User: The site on YigI, an acyl-CoA thioesterase from Escherichia coli, mixes greasy helical side chains with charges of both signs. How can a nanobody cover the first while satisfying the second?

Target: MSAVLTAEQALKLVGEMFVYHMPFNRALGMELERYEKEFAQLAFKNQPMMVGNWAQSILHGGVIASALDVAAGLVCVGSTLTRHETISEDELRQRLSRMGTIDLRVDYLRPGRGERFTATSSLLRAGNKVAVARVELHNEEQLYIASATATYMVG

Starting nanobody: QVQLVETGGGLVQPGGSLRLSCTASGFVFEFYNMNWVRQAPGKGLEWLSLIIPGGGSTSYADSVKGRFTISRDNAKNTLYLQMNSLQPDDTAVYFCARAALGSREPSIGAIDHWGQGTQVTVSS

Predicted structure:
């Protein structure tokens, strides 16, 4: 018999797993600022390893895509796992093992300049098999750097 | 019913080594940060070490850093503590402890379930 989690507990677990337990996301210094059933917000600070050109502090496109992917996954997975008031730990584990990004289409709108970046995601649609999220990246001055639409396998 | 059962304690001479095991049941082991804590005779609880669900990050109290190694085998639902260079002041009851869901704090206050403990005695 596995424990039964509330929606709040399930979101907390997913946020910890995606942001703080995955080595890549830890190396990027990601921090989870908000996490709700249909919204997620991550932040990270610029680092030398993230720069695509030594002469400029412009984020590598891969760093941008990674941040958007994590934020999209959080909202797609979180919304799916919290459809009901509770979920067992065994069911949550089984569902997580089958989830993953299907598609991420990034529009790079402006050079990624700044000291601190915020990735926000919101749910566009949640079906039984697939969820769709919109994700945006801004710097500390609210400069709109990139956007993405993500399709995530959830079923 | 969450259960944590420690084994591997015993009597060991100074300078010796001992490996503790903790078998977990009643919860999905790989979702939780796991800890080792000890209580020496007549003293309070001392937090020793923490390991995250994936096993890639560990923390240690200064008193055991370099001598003790925490590890986990999620397939076997088992937590381990390898203790080397044991000294008499390592004599204590050693507890396997589960952190509250989502808590990463390396502290006693973050713990929501405890094992029964296993006695380790370091003596000539």

Advisor: Numbering sequentially along each chain, binder Phe31 lies against target Leu13, Met17 and Leu92, while binder Tyr32 and the Val28 backbone hydrogen-bond to target Glu89. Binder Glu30 and Arg104 pair with target Arg93 and Glu16, respectively. All structures and outcomes here are computed, not measured, and real binding may differ.

User: Is binding lower or higher after changing binder phenylalanine 27 to tyrosine, proline 53 to tyrosine, serine 57 to lysine and arginine 104 to glutamate?

Advisor: Slightly lower, by prediction, so the start remains the current lead. Tyr53 gains hydrogen bonds to the target backbone at Leu13 and Met17, but Glu104 puts a like charge beside target Glu16, its former salt-bridge partner. That repulsion may contribute, as may the loss of binder Val28's hydrogen bond.

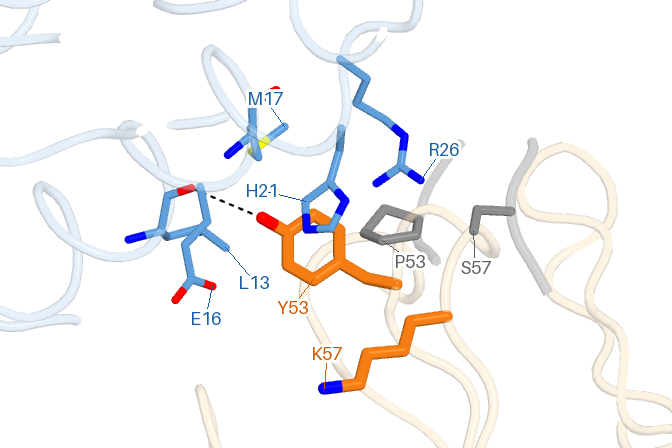
Proline 53 to tyrosine and serine 57 to lysine, old side chains gray and new orange, with target Leu13, Met17, His21 and Arg26 in blue. These views use one predicted model apiece and draw its polar contacts as dashes; some don't hold up in repeat predictions, and the text doesn't count them.

User: Is leucine 101 to isoleucine an upgrade?

Advisor: Yes, a predicted upgrade, and it becomes the current lead. This CDR3 residue keeps target Leu13 and trades Leu5 and Gln9 for Lys12. Branching nearer the backbone may suit this helix better.

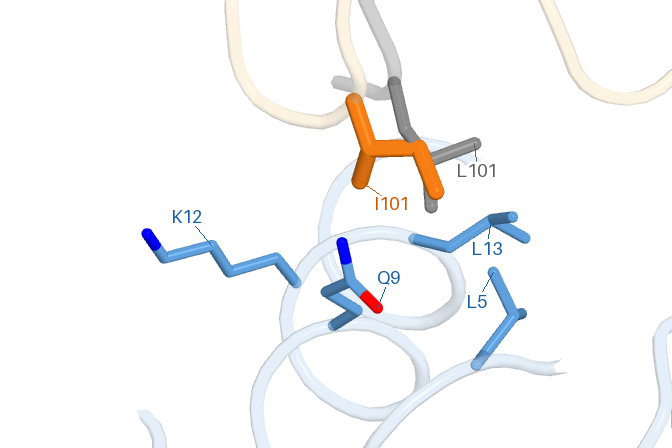
Leucine 101 to isoleucine, with target Leu5, Gln9, Lys12 and Leu13.

User: Imagine the current lead with only proline 53 changed to glycine. How would its affinity compare?

Advisor: Higher affinity is expected, and the change is kept. Position 53 largely releases target His21, which now hydrogen-bonds to binder Asn33, while binder Ile101 picks up target Gln9. Removing the ring may make room for that hydrogen bond.

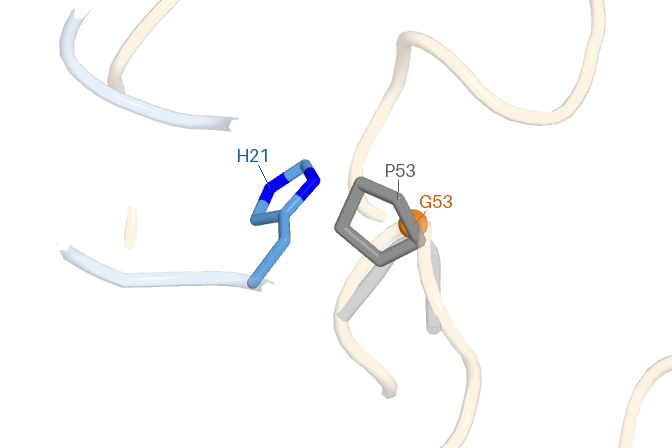
Proline 53 to glycine, with target His21.

User: Does binding fall or rise with asparagine 33 to serine, glycine 53 to serine, isoleucine 101 to leucine and glycine 102 to serine?

Advisor: It is predicted to fall slightly. Ser33 loses the hydrogen bond to target His21, although the Ser53 backbone supplies another. Contact with target Lys12 passes from position 101 to Ser102. No single change can be blamed.

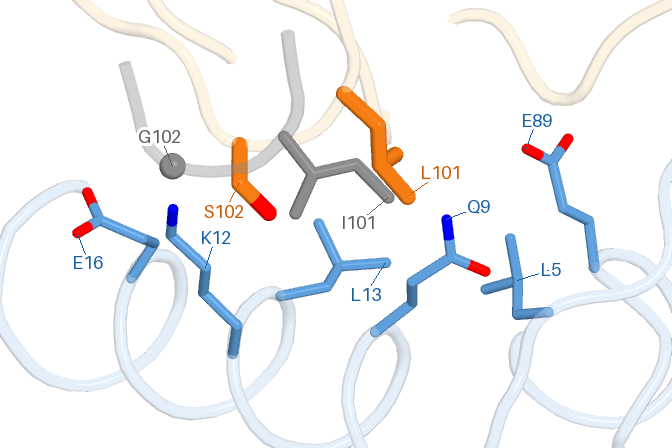
Isoleucine 101 to leucine and glycine 102 to serine, with target Leu5, Lys12, Leu13 and Glu16.

User: Is it an upgrade to change glutamate 30 to aspartate, serine 57 to aspartate, isoleucine 101 to leucine and serine 103 to arginine?

Advisor: More of a sidegrade, as modelled, so the lead stands. Asp30 preserves the salt bridge to target Arg93 and Asp57 adds one to target Arg26. Leu101 lets go of target Lys12, and Arg103 finds no lasting partner.

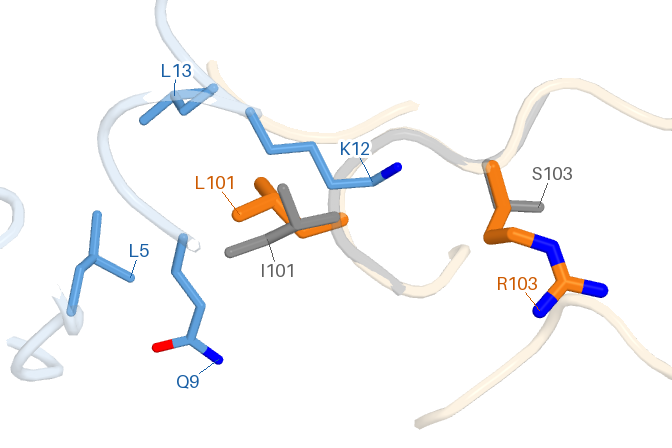
Isoleucine 101 to leucine and serine 103 to arginine, with target Gln9, Lys12 and Leu13.

User: Suppose the only change is glutamate 30 to glutamine. How does affinity compare?

Advisor: Predicted affinity is comparable, and Glu30 stays. Glutamine gives up the salt bridge and merely grazes target Arg93 and His21, suggesting that this charge pair contributes little.

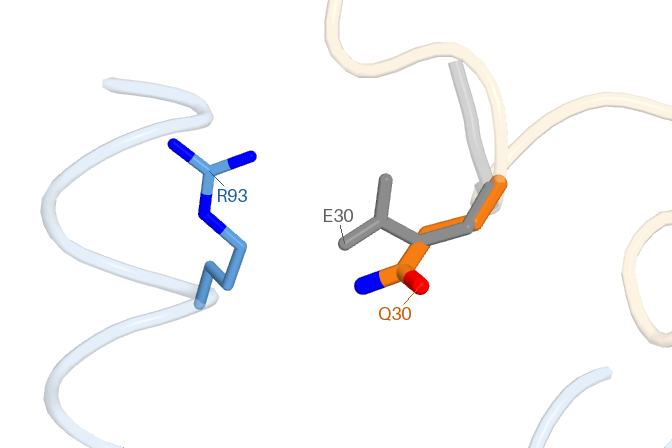
Glutamate 30 to glutamine, with target Arg93.

User: Is binding lower or higher after serine 57 to aspartate alone?

Advisor: Neither; computed binding is essentially the same, and Ser57 stays. A glancing contact with target Arg26 becomes a salt bridge, but the cost of stripping water from both charges may cancel the attraction.

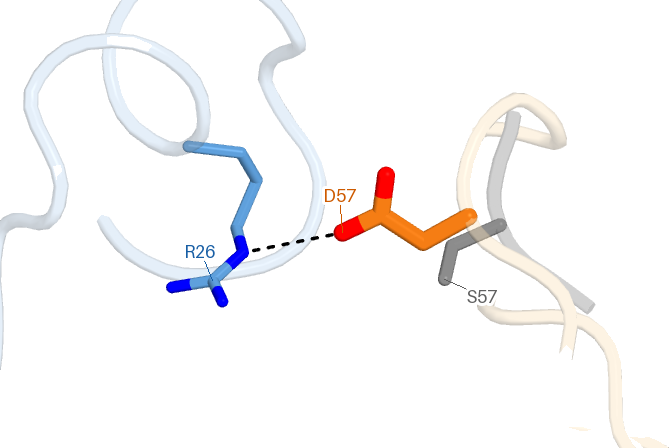
Serine 57 to aspartate, with target Arg26.

User: Would glycine 53 to serine, serine 57 to aspartate, isoleucine 101 to leucine and serine 103 to arginine be an upgrade?

Advisor: No, a predicted downgrade. Ser53 hydrogen-bonds to target His21 while binder Asn33 stops doing so, and Leu101 loses target Lys12. Asp57 again pairs with target Arg26. The other three changes appear together in a neutral variant, which casts suspicion on Ser53 without isolating it.

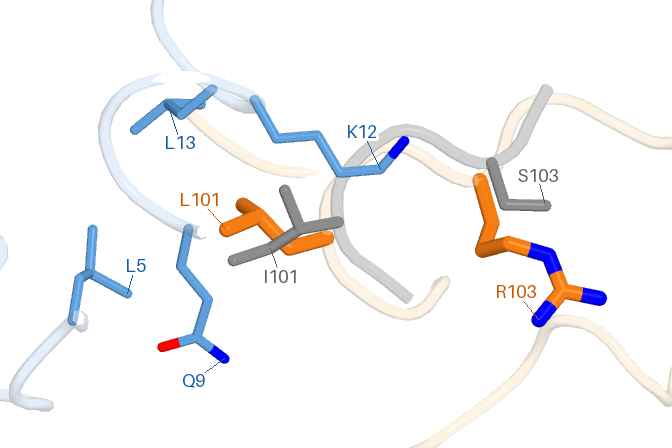
Isoleucine 101 to leucine and serine 103 to arginine, with target Leu5, Gln9, Lys12 and Leu13.

User: Picture a variant differing only by glycine 56 to glutamate. What happens to affinity?

Advisor: It is expected to drop below the lead's. Gly56 only brushes target Arg26, whereas Glu56 rests on target His21. Binder Asn33 loses its bond to that histidine, and binder Phe31 leaves target Met17, so the added bulk may disturb neighbouring contacts.

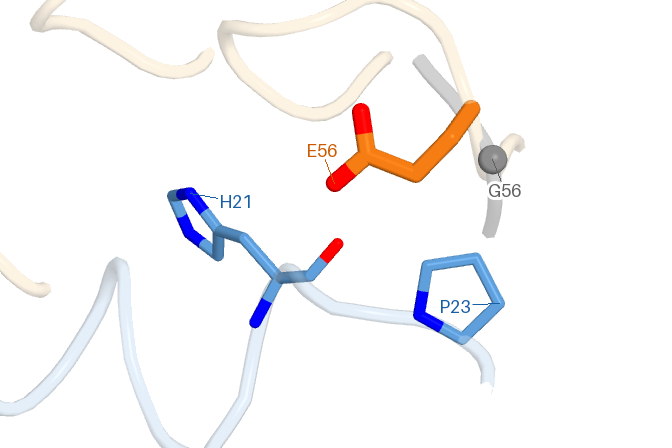
Glycine 56 to glutamate, with target His21 and Pro23.

User: Is binding weaker or stronger after glycine 102 to aspartate?

Advisor: Essentially unchanged in the prediction, so Gly102 stays. Aspartate makes fuller contact with target Lys12 and Glu16, and binder Asn33 gains a hydrogen bond to that glutamate. Attraction to the lysine may be offset by the nearby acid.

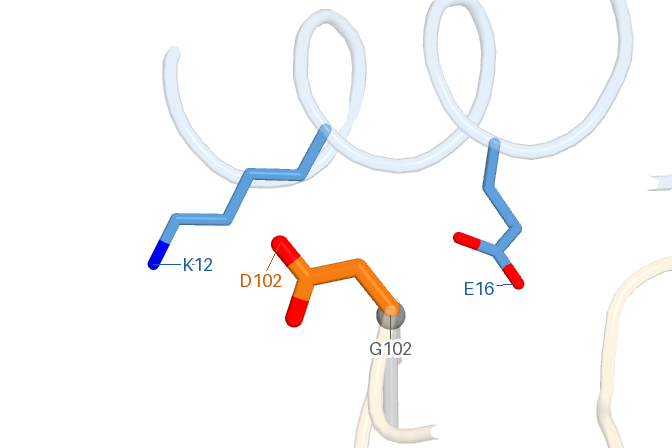
Glycine 102 to aspartate, with target Lys12 and Glu16.

User: Do asparagine 33 to isoleucine, glycine 53 to proline, glycine 54 to aspartate and serine 103 to arginine make an upgrade?

Advisor: Yes, a predicted upgrade, and all four enter the current lead. Ile33 replaces the hydrogen bond to target His21 with nonpolar contact, and Pro53 covers target Met17 and His21. Asp54 meets target Pro23 and forms a salt bridge with Arg26, while binder Arg103 has no steady partner. Proline may be welcome again because position 33 no longer needs a hydrogen bond, but the credit cannot be divided.

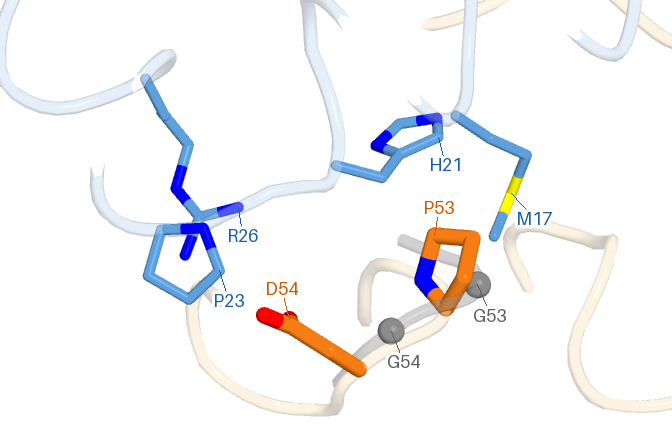
Glycine 54 to aspartate and glycine 53 to proline, with target Met17, His21, Pro23 and Arg26.

User: Imagine this lead with valine 28 to lysine, isoleucine 33 to serine, aspartate 54 to phenylalanine and isoleucine 101 to aspartate. How would affinity compare?

Advisor: Predicted affinity is far lower. The nanobody cannot be placed reliably, so its new contacts are unknown. Three nonpolar contact residues turn polar or charged and the partner of target Arg26 disappears, any of which could matter.

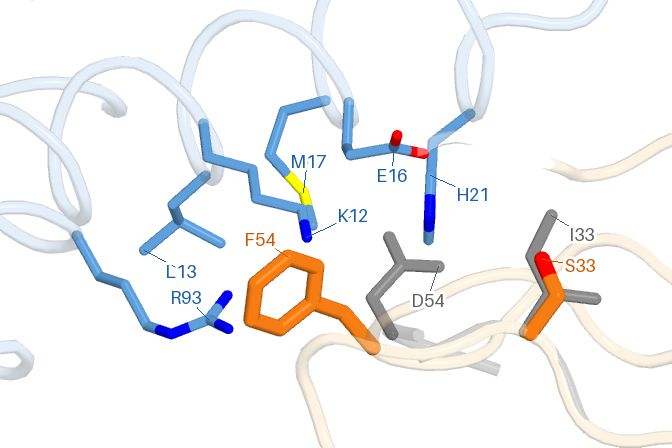
Aspartate 54 to phenylalanine and isoleucine 33 to serine, the old binder overlaid on the new pose, with target Leu13, Met17 and His21.

User: Is binding lower or higher after glycine 109 to aspartate?

Advisor: Neither, as modelled, and the lead is retained. Position 109 has no stable target contact either way. Binder Gln1 and Val28 gain contacts with target Met1 and Asp90, respectively, without evident benefit.

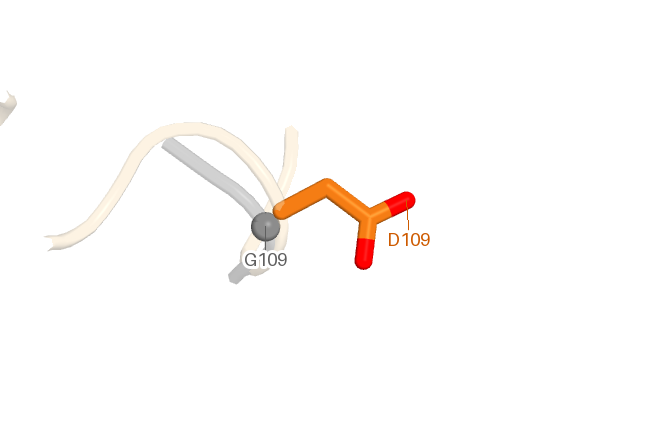
Glycine 109 to aspartate, with no target residue near enough to draw.

User: Is valine 28 to histidine, with tyrosine 32 to asparagine, proline 53 to valine and glycine 102 to asparagine, an upgrade?

Advisor: No, a large predicted downgrade, with no trustworthy pose. In the lead, Val28 and Tyr32 both hold target Glu89. Disrupting that grip is a plausible cause, though the other changes may share the blame.

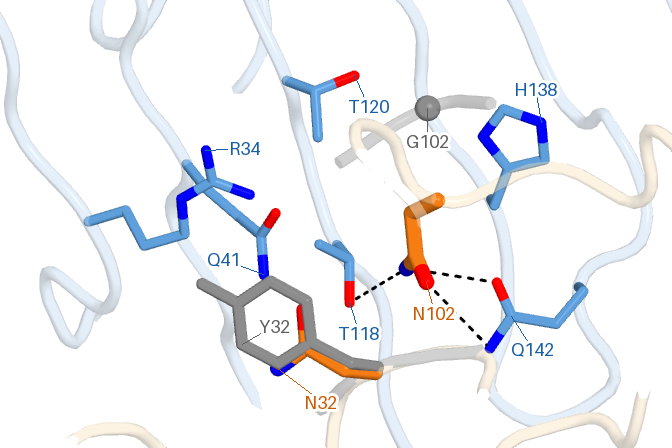
Glycine 102 to asparagine and tyrosine 32 to asparagine, the old binder overlaid on the new pose, with target Arg34, Gln41 and His138.

User: Take the current lead and change only isoleucine 101 to leucine. How does affinity compare?

Advisor: Lower affinity is expected, so Ile101 stays. Both isomers touch target Lys12 and Leu13, so local contacts do not explain it. Elsewhere, binder Arg104 gains packing against target Glu16, but binder Asp54 loses its salt bridge to target Arg26, perhaps through a small shift in pose.

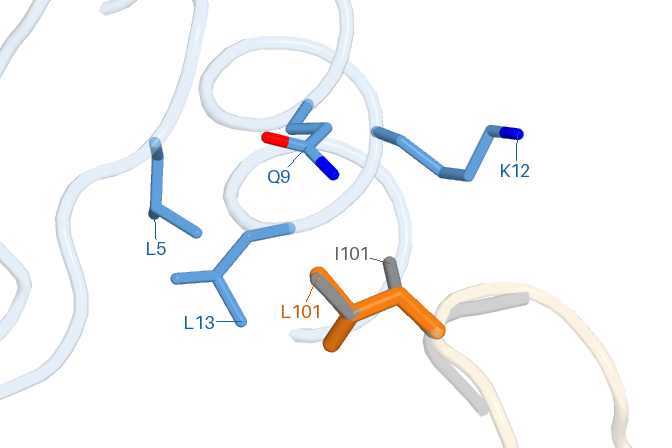
Isoleucine 101 to leucine, with target Leu5, Gln9, Lys12 and Leu13.

User: Which design comes out best, and what does this target want?

Advisor: The best carries asparagine 33 to isoleucine, glycine 54 to aspartate, leucine 101 to isoleucine and serine 103 to arginine. It is predicted to bind far better than the start, with a confidently modelled interface.

Its sequence: QVQLVETGGGLVQPGGSLRLSCTASGFVFEFYIMNWVRQAPGKGLEWLSLIIPDGGSTSYADSVKGRFTISRDNAKNTLYLQMNSLQPDDTAVYFCARAAIGRREPSIGAIDHWGQGTQVTVSS

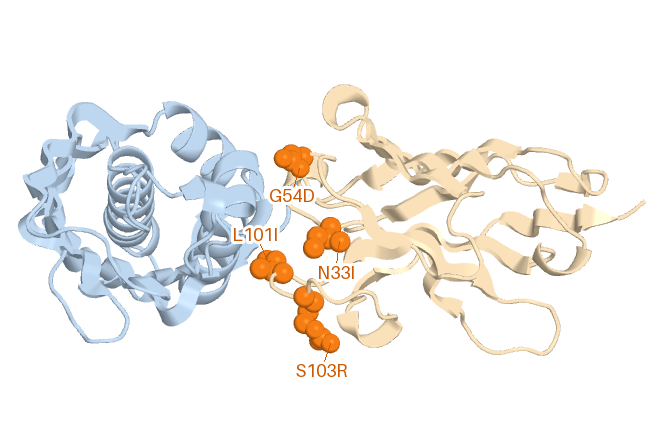
The whole final complex, target pale blue and binder pale orange, with side chains that differ from the start as orange spheres.

The predictions favor a CDR1 with aromatic Phe31 against target Leu13 and Leu92, and with binder Val28 and Tyr32 holding target Glu89. They favor nonpolar binder Ile33, Ile52 and Pro53 around target His21, together with an acid at binder position 54 facing target Arg26. In CDR3, they prefer isoleucine to leucine at 101 and retain positive Arg104 opposite target Glu16.

Salt bridges from binder positions 30 and 57 appear to add little. The predictions argue against glutamate at binder position 56 and, less certainly because those changes come in groups, against an acid at 104 or polar replacements for Val28, Tyr32, Ile33 and Ile101.